Changing a minibinder against a Suillineae ACB domain-containing protein

The surface this binder covers is a stretch of helices and loops where exposed hydrophobic side chains lie among charged and polar ones. It belongs to an ACB domain-containing protein from Suillineae, and the binder is an 81-residue minibinder. Every structure and binding effect described here is predicted by computation, not measured.

Target sequence: MQPVPDLAIAASLTQHLHLSPLTMSSKFEKAVAYVQGLDKNGSGPDSTIKLEFYKFYKQATLGDADPAKEPSRLQFVERAKWTAWNNIKGMSKKDAEENYVKQLIKYLKEKHPDEPILKELEG

Starting binder: NELEGESEEGKGELTAEEKDQYMKVFKDHIREFVKNAKPKNAKKAFREGKKLEKRAYRAKTEKEYTKLMMELLDLKSKYNQ

This is the structural model for those sequences.
Amino acid sequence: MQPVPDLAIAASLTQHLHLSPLTMSSKFEKAVAYVQGLDKNGSGPDSTIKLEFYKFYKQATLGDADPAKEPSRLQFVERAKWTAWNNIKGMSKKDAEENYVKQLIKYLKEKHPDEPILKELEG
Amino acid sequence: NELEGESEEGKGELTAEEKDQYMKVFKDHIREFVKNAKPKNAKKAFREGKKLEKRAYRAKTEKEYTKLMMELLDLKSKYNQ
């Protein structure tokens, strides 16, 4: 009968959980949640910066823009969104996630340099 | 074929017909913006709408109208809240 668990075994189990493949995905998920929260508070990035977040998000989650769904040129907003996304076709999911996080870091350094999430994203 | 002559000197420039269509649609967006502005912002929204309209008359490319539309979206966020 083992009176006390081996600390080496417990550390190994904790280390296994710590080795989750979610490290960059975790930063990406945190960044997405943060940016969405900016929209709720009504004090977020301008539309040009929002378009940058949009294109990287779409590329990361759906891959390349579908050429069959190119909007009419007269649908200015939808056209701009699709075009921004299509301009980064071929970018991998991993690179798109990284660029989304980099875009948020850049925005925060310019607008909210003391924001606590910066240390998490850069770490 | 002999369609090379359809290439215009200002690459990316809208034709007169395209420009007319873009301008009609963009003016509708301006009108909606001004109409939906909060009362306290009504004079400012009207003034900004006129500035955008003047710039739209001078625009020559789809990219310029896209930029104007992005600016209009930011004005909506500022004055319609």
């Amino acid at each position: 009968m083992q009176p006390v668990p081996d600390l080496a075994i417990a550390a190994s189990l904790t280390q296994h959980l710590h080795l989750s493949p979610l490290t960059m995905s975790s930063k990406f998920e945190k960044a997405v949640a943060y940016v969405q929260g900016l929209d709720k508070n009504g004090s977020g990035p301008d539309s040009t910066i929002k378009l940058e977040f949009y294109k990287f998000y779409k590329q990361a989650t759906l891959g390349d823009a579908d050429p069959a769904k190119e909007p009419s040129r007269l649908q200015f907003v939808e056209r701009a969104k699709w075009t921004a996304w299509n301009n980064i076709k071929g970018m991998s999911k991993k690179d798109a996630e990284e660029n989304y996080v980099k875009q948020l870091i850049k925005y925060l350094k310019e607008k909210h340099p003391d924001e606590p999430i910066l240390k998490e994203l850069e770490g | 074929n002999e369609l090379e002559g359809e290439s215009e000197e200002g690459k990316g420039e809208l034709t007169a017909e395209e420009k007319d269509q873009y301008m009609k649609v963009f003016k509708d967006h301006i009108r909606e913006f001004v109409k939906n502005a909060k009362p306290k912002n009504a004079k400012k929204a009207f003034r900004e709408g006129k500035k955008l309209e003047k710039r739209a008359y001078r625009a020559k490319t789809e990219k310029e109208y896209t930029k104007l539309m992005m600016e209009l979206l930011d004005l909506k966020s500022k004055y319609n809240q």

At the start, binder Tyr22, Val25, Phe26 and His29 in helix 1, with Tyr65 and Met69 in helix 3, gather around target Phe76. Binder Glu18 and Glu62 form salt bridges with target Arg73, and Glu62 also pairs with target Arg79. Each variant is compared with the parent sequence, meaning the best design so far, and its changes carry forward only if it does better.

With F26Y and D74S, the predicted association with the target deteriorates sharply. In the parent, binder Phe26 rests against target Phe76, while Asp74 in helix 3 hydrogen-bonds to the backbone and side chain of target Ser47. Serine may be too short to keep those bonds, but the variant cannot be placed reliably on the target, so its contacts are unknown.

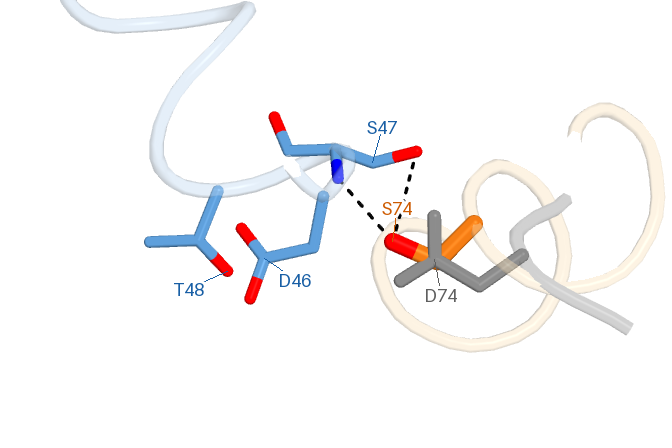
D74S beside target Asp46, Ser47 and Thr48, with the old side chain gray, the new one orange and target residues blue. Only one of the repeated predictions is pictured each time, with dashes for its possible hydrogen bonds; a bond that most other predictions lack is treated as absent in the text.

For E6M with M70F, the prediction is much weaker binding. Binder position 6, in a loop, makes no lasting contact either way. In helix 3, Met70 touches target Ser47, and Phe70 also reaches target Leu51 and Ala80. Extra contact need not mean a better fit: a rigid ring may sit less comfortably here than flexible methionine.

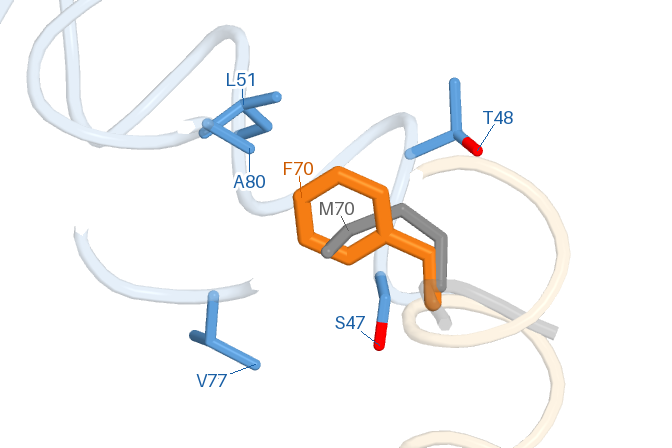
M70F with target Ser47, Leu51, Val77 and Ala80.

If you make G10M, Y65F and M70F, predicted binding goes down. Binder loop position 10 still has no steady partner, Phe65 keeps the tyrosine's contact with target Phe76, and Phe70 again reaches target Leu51 and Ala80. The recurring M70F is a suspect, although it is not isolated.

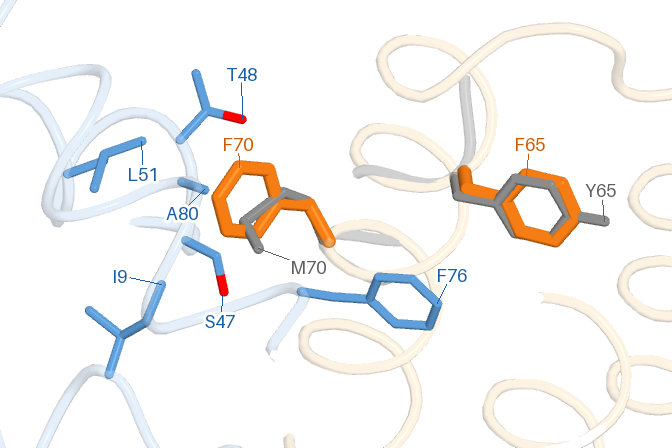
M70F and Y65F near target Ser47, Leu51, Phe76 and Ala80, with the old binder overlaid on the new pose.

Relative to the parent sequence, G10M and Y22M make the modelled interaction neither clearly stronger nor weaker. Binder Met22 keeps target Phe76 but gives up the tyrosine's hydrogen bond to Arg73 and its packing against Arg73 and Leu74. Binder Val25 picks up target Leu74 and binder Thr66 meets target Ala80, which may compensate, though binder Tyr65 leaves Phe76. Met10 remains unengaged, and the parent stays.

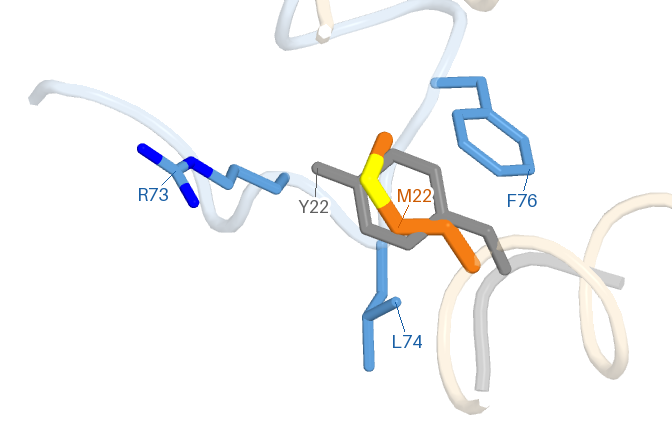
Y22M with target Arg73, Leu74 and Phe76.

With V25A, Y65F and M70F, the computed association deteriorates greatly. Binder Ala25 and Phe65 still touch target Phe76, Phe70 packs as before, and binder Tyr22 gains a hydrogen bond to the backbone of target Arg73. These contacts do not explain the loss, though alanine offers less hydrophobic surface than valine.

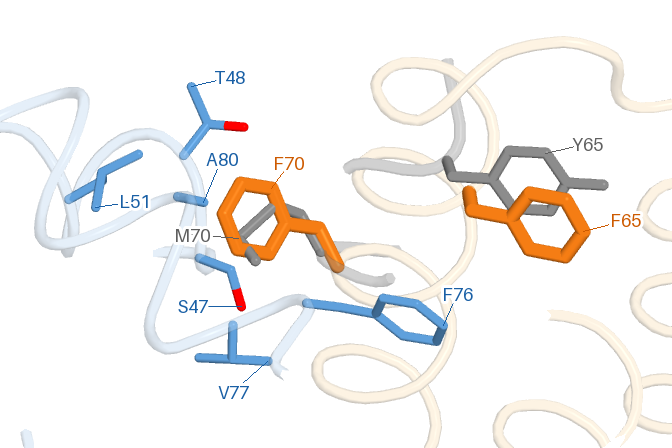
M70F and Y65F with target Ser47, Leu51, Phe76 and Ala80.

For T66A, M70L and L73T, all in helix 3, the prediction is weakened binding. Binder position 66 only grazes target Ala80 either way, and Leu70 keeps target Ser47. The clearest difference is that binder Leu73 lies against target Val77, whereas the smaller, polar threonine hardly reaches it, a plausible cost.

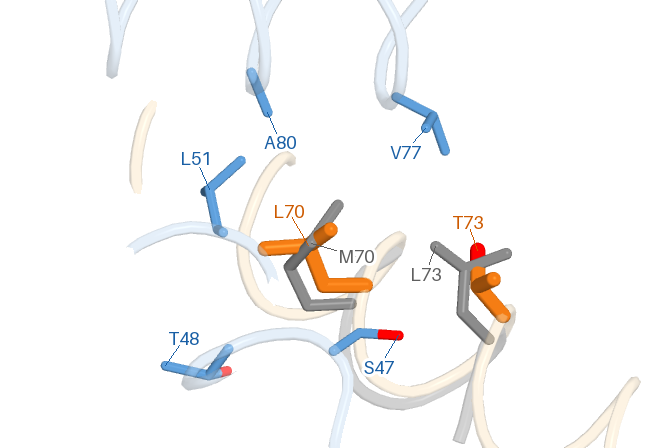
M70L and L73T with target Ser47, Leu51, Val77 and Ala80.

If you make F26Y and D74N, predicted binding stays roughly put, and the parent is retained. Binder Tyr26 keeps target Phe76, Asn74 preserves the hydrogen bonds to target Ser47, and the backbone of binder Met70 bonds to that serine too. This variant differs from the first only at position 74, so alongside Tyr26, asparagine serves far better than serine. Reach and hydrogen bonding probably matter more here than charge.

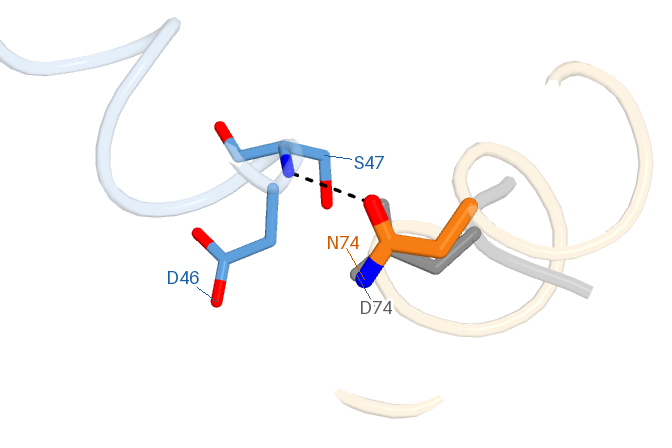
D74N with target Asp46 and Ser47.

Relative to the parent sequence, Y22H and M70F make the modelled interaction weaker. Binder His22 holds target Leu74 and Phe76 but loses Arg73, while Phe70 again spreads onto target Leu51 and Ala80. Losing Arg73 is tolerated in the Met22 variant, so suspicion again falls on Phe70.

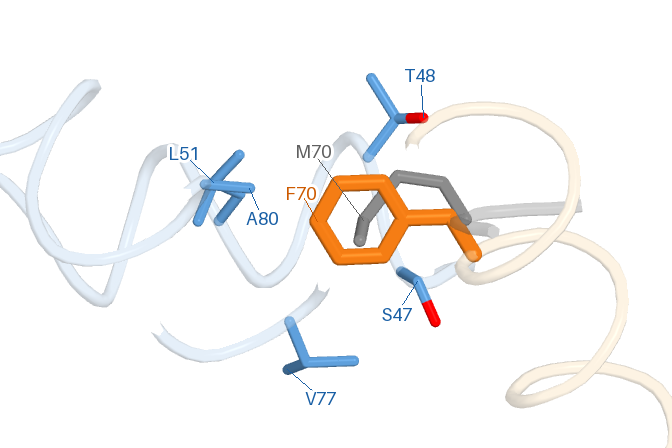
M70F with target Ser47, Thr48, Leu51 and Ala80.

With G12R, T66L and S77K, the predicted association improves, and this variant becomes the parent sequence. Where binder Thr66 only brushes target Ala80, Leu66 fits against Phe76, Arg79 and Ala80, plausibly filling spare space with hydrophobic surface. Binder Glu9 gains a salt bridge to target Arg73, Val25 gains target Leu74, and Met70 gains target Ala80, while Glu62 and Tyr65 stop packing against target Arg73 and Phe76, respectively. The binder's Arg12 (loop) and Lys77 (helix 3) sit near like charges, target Arg73 and Lys50. Leucine is therefore the likeliest contributor, but the changes cannot be separated.

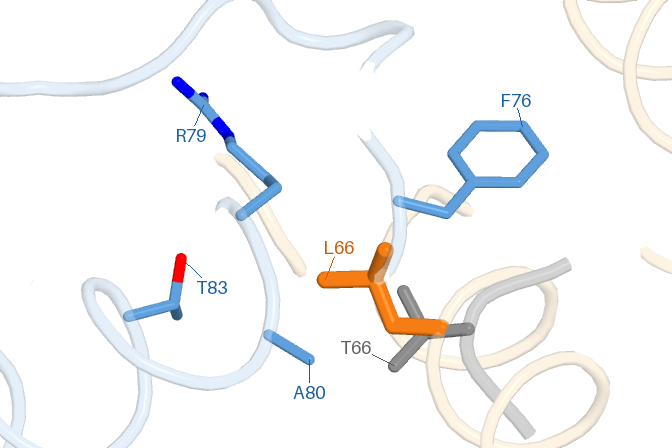
T66L with target Phe76, Arg79, Ala80 and Thr83.

For Q21Y with V25Y, the prediction is greatly weakened binding. In the parent, both helix 1 residues touch target Leu74, and Val25 also touches target Phe76. Bulky rings may crowd this patch, but the variant has no dependable bound arrangement to inspect.

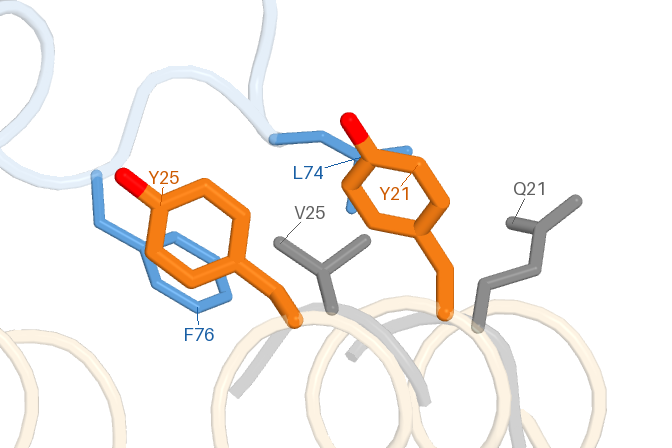
V25Y and Q21Y near target Leu74 and Phe76, with the variant overlaid on the earlier design's pose.

If you make R12K, F26L and D74E, predicted binding drops steeply, and the binder's placement becomes uncertain. Lysine keeps the loop's positive charge, leucine removes a ring that meets target Phe76, and glutamate lengthens the side chain that bonds to target Ser47. A length requirement at binder position 74 would fit the serine, asparagine and glutamate results together.

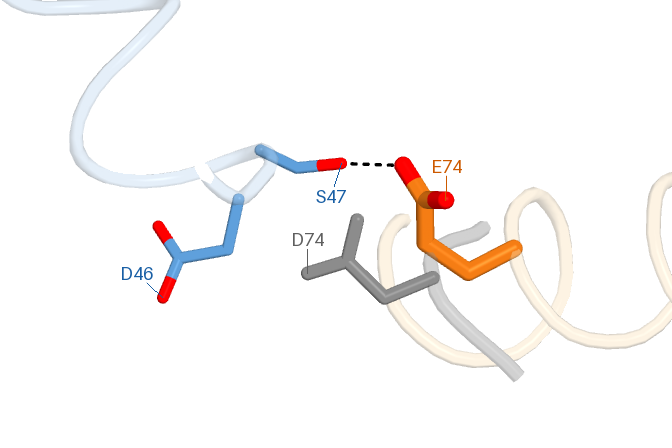
D74E with target Asp46 and Ser47.

Relative to the parent sequence, E18M and E62D make the computed interaction far weaker. Binder Met18 touches target Arg73 but cannot form glutamate's salt bridge. The shorter Asp62 keeps its salt bridge to target Arg79 but no longer lies against that side chain. These arginines seem to need both opposite charge and sufficient reach.

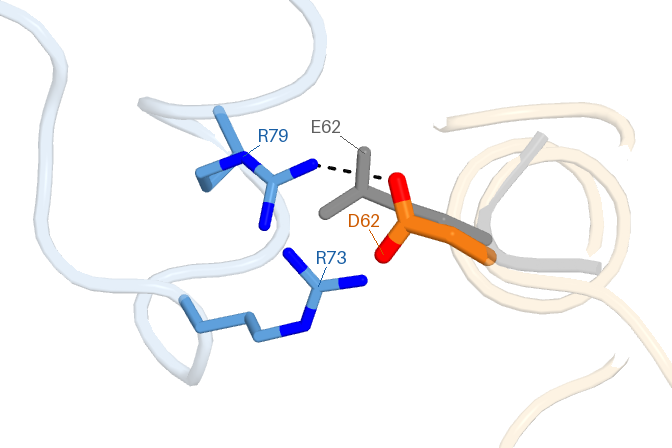
E62D with target Arg73 and Arg79.

With Q21K and M70V, the modelled association deteriorates sharply. Binder Lys21 largely loses glutamine's contact with target Leu74. In this parent, Met70 spans target Ser47, Leu51, Val77 and Ala80, whereas short, branched valine reaches only Ser47. A new contact between binder Lys77 and target Gly42 apparently cannot make up the difference.

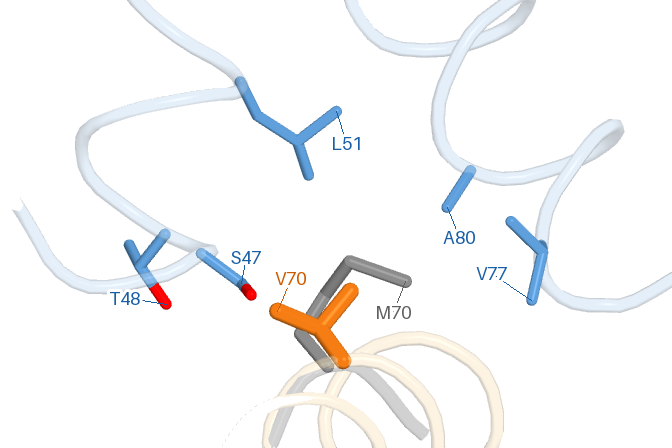
M70V with target Ser47, Leu51, Val77 and Ala80.

For E2A with G10M, the prediction is improved binding, and both changes enter the parent sequence. Neither loop position has a steady partner beforehand. Now binder Ala2 nestles against target Leu51 and Glu52, and its backbone hydrogen-bonds to target Glu52 and Asn87. Binder Met10 meets target Thr83 and Leu3 meets target Ala80, although Met70 lets go of target Val77. Removing a negative charge may let the loop approach Glu52. Met10 makes no steady contact in earlier variants, so its role probably depends on its surroundings.

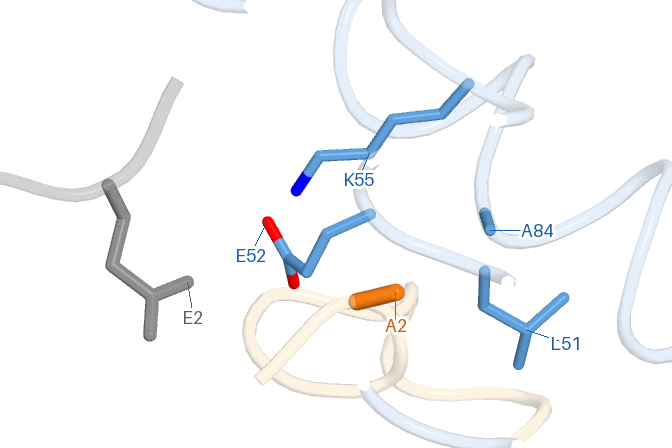
E2A near target Leu51, Glu52, Lys55 and Ala84, with the old binder overlaid on the new pose.

If you make E6M, V25A and M70F, predicted binding falls a long way. Binder Met6 trades glutamate's faint contact with target Asn87 for Thr83, Ala25 loses target Leu74, and Phe70 keeps methionine's partners. Elsewhere, binder Ala2 loses its bond to target Asn87, Leu3 leaves target Ala80, and Leu66 leaves target Arg79. The ring may be displacing its neighbours.

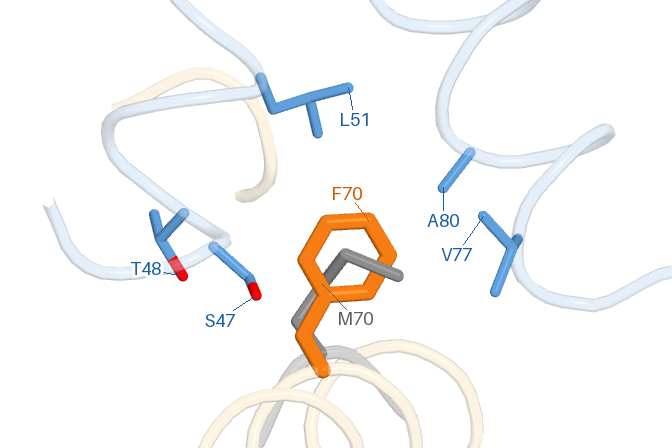
M70F with target Ser47, Leu51, Val77 and Ala80.

Relative to the parent sequence, V25I, E62Q and M70A make the predicted interaction much weaker. Isoleucine adds bulk beside target Leu74 and Phe76, glutamine removes the charge paired with target Arg79, and alanine removes most of the side chain covering target Ser47, Leu51 and Ala80. Any of these could matter, and no trustworthy pose is available to distinguish them.

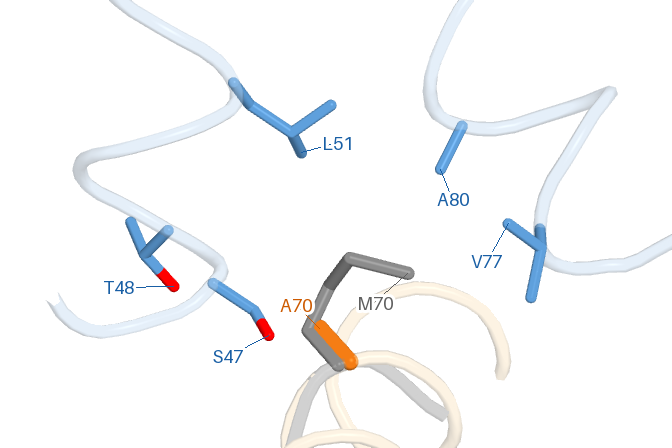
M70A near target Ser47, Leu51 and Ala80, with the variant overlaid on the earlier design's pose.

The best design carries E2A, G10M, G12R, T66L and S77K. It is predicted to bind far better than the starting binder, and its interface is modelled with confidence.

Final binder: NALEGESEEMKRELTAEEKDQYMKVFKDHIREFVKNAKPKNAKKAFREGKKLEKRAYRAKTEKEYLKLMMELLDLKKKYNQ

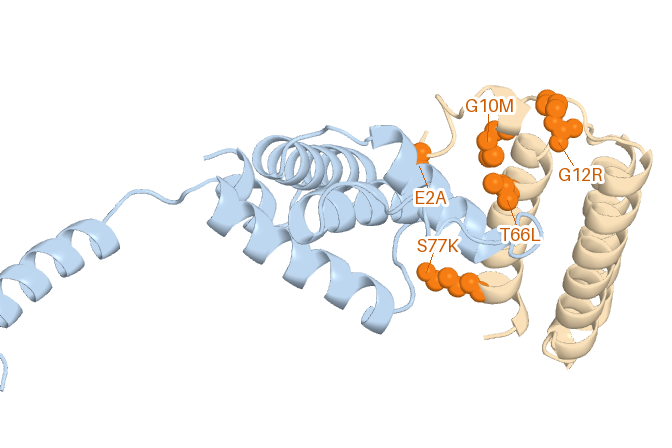
The whole final complex, with the target pale blue, the binder pale orange and side chains that differ from the start as orange spheres.

The predictions favor a close hydrophobic fit around target Leu74, Phe76, Val77 and Ala80, supplied by binder Tyr22, Val25, Phe26, Leu66, Met69, Met70 and Leu73. Methionine at 22 and tyrosine at 26 appear tolerable. Around this core, they favor glutamates at binder positions 9, 18 and 62 facing target Arg73 and Arg79, and aspartate or asparagine at 74 to hydrogen-bond with target Ser47. In the binder's loop, they favor a small, uncharged residue at 2 beside target Glu52, together with hydrophobic Leu3 and Met10.

The predictions argue against replacing binder Met70, whether with a ring or a shorter side chain, and against altering Gln21 or Val25, shrinking Leu73, neutralizing or shortening the glutamates at 18 and 62, or changing the reach of position 74. These warnings all come from combined changes, so each is an inference about the individual position.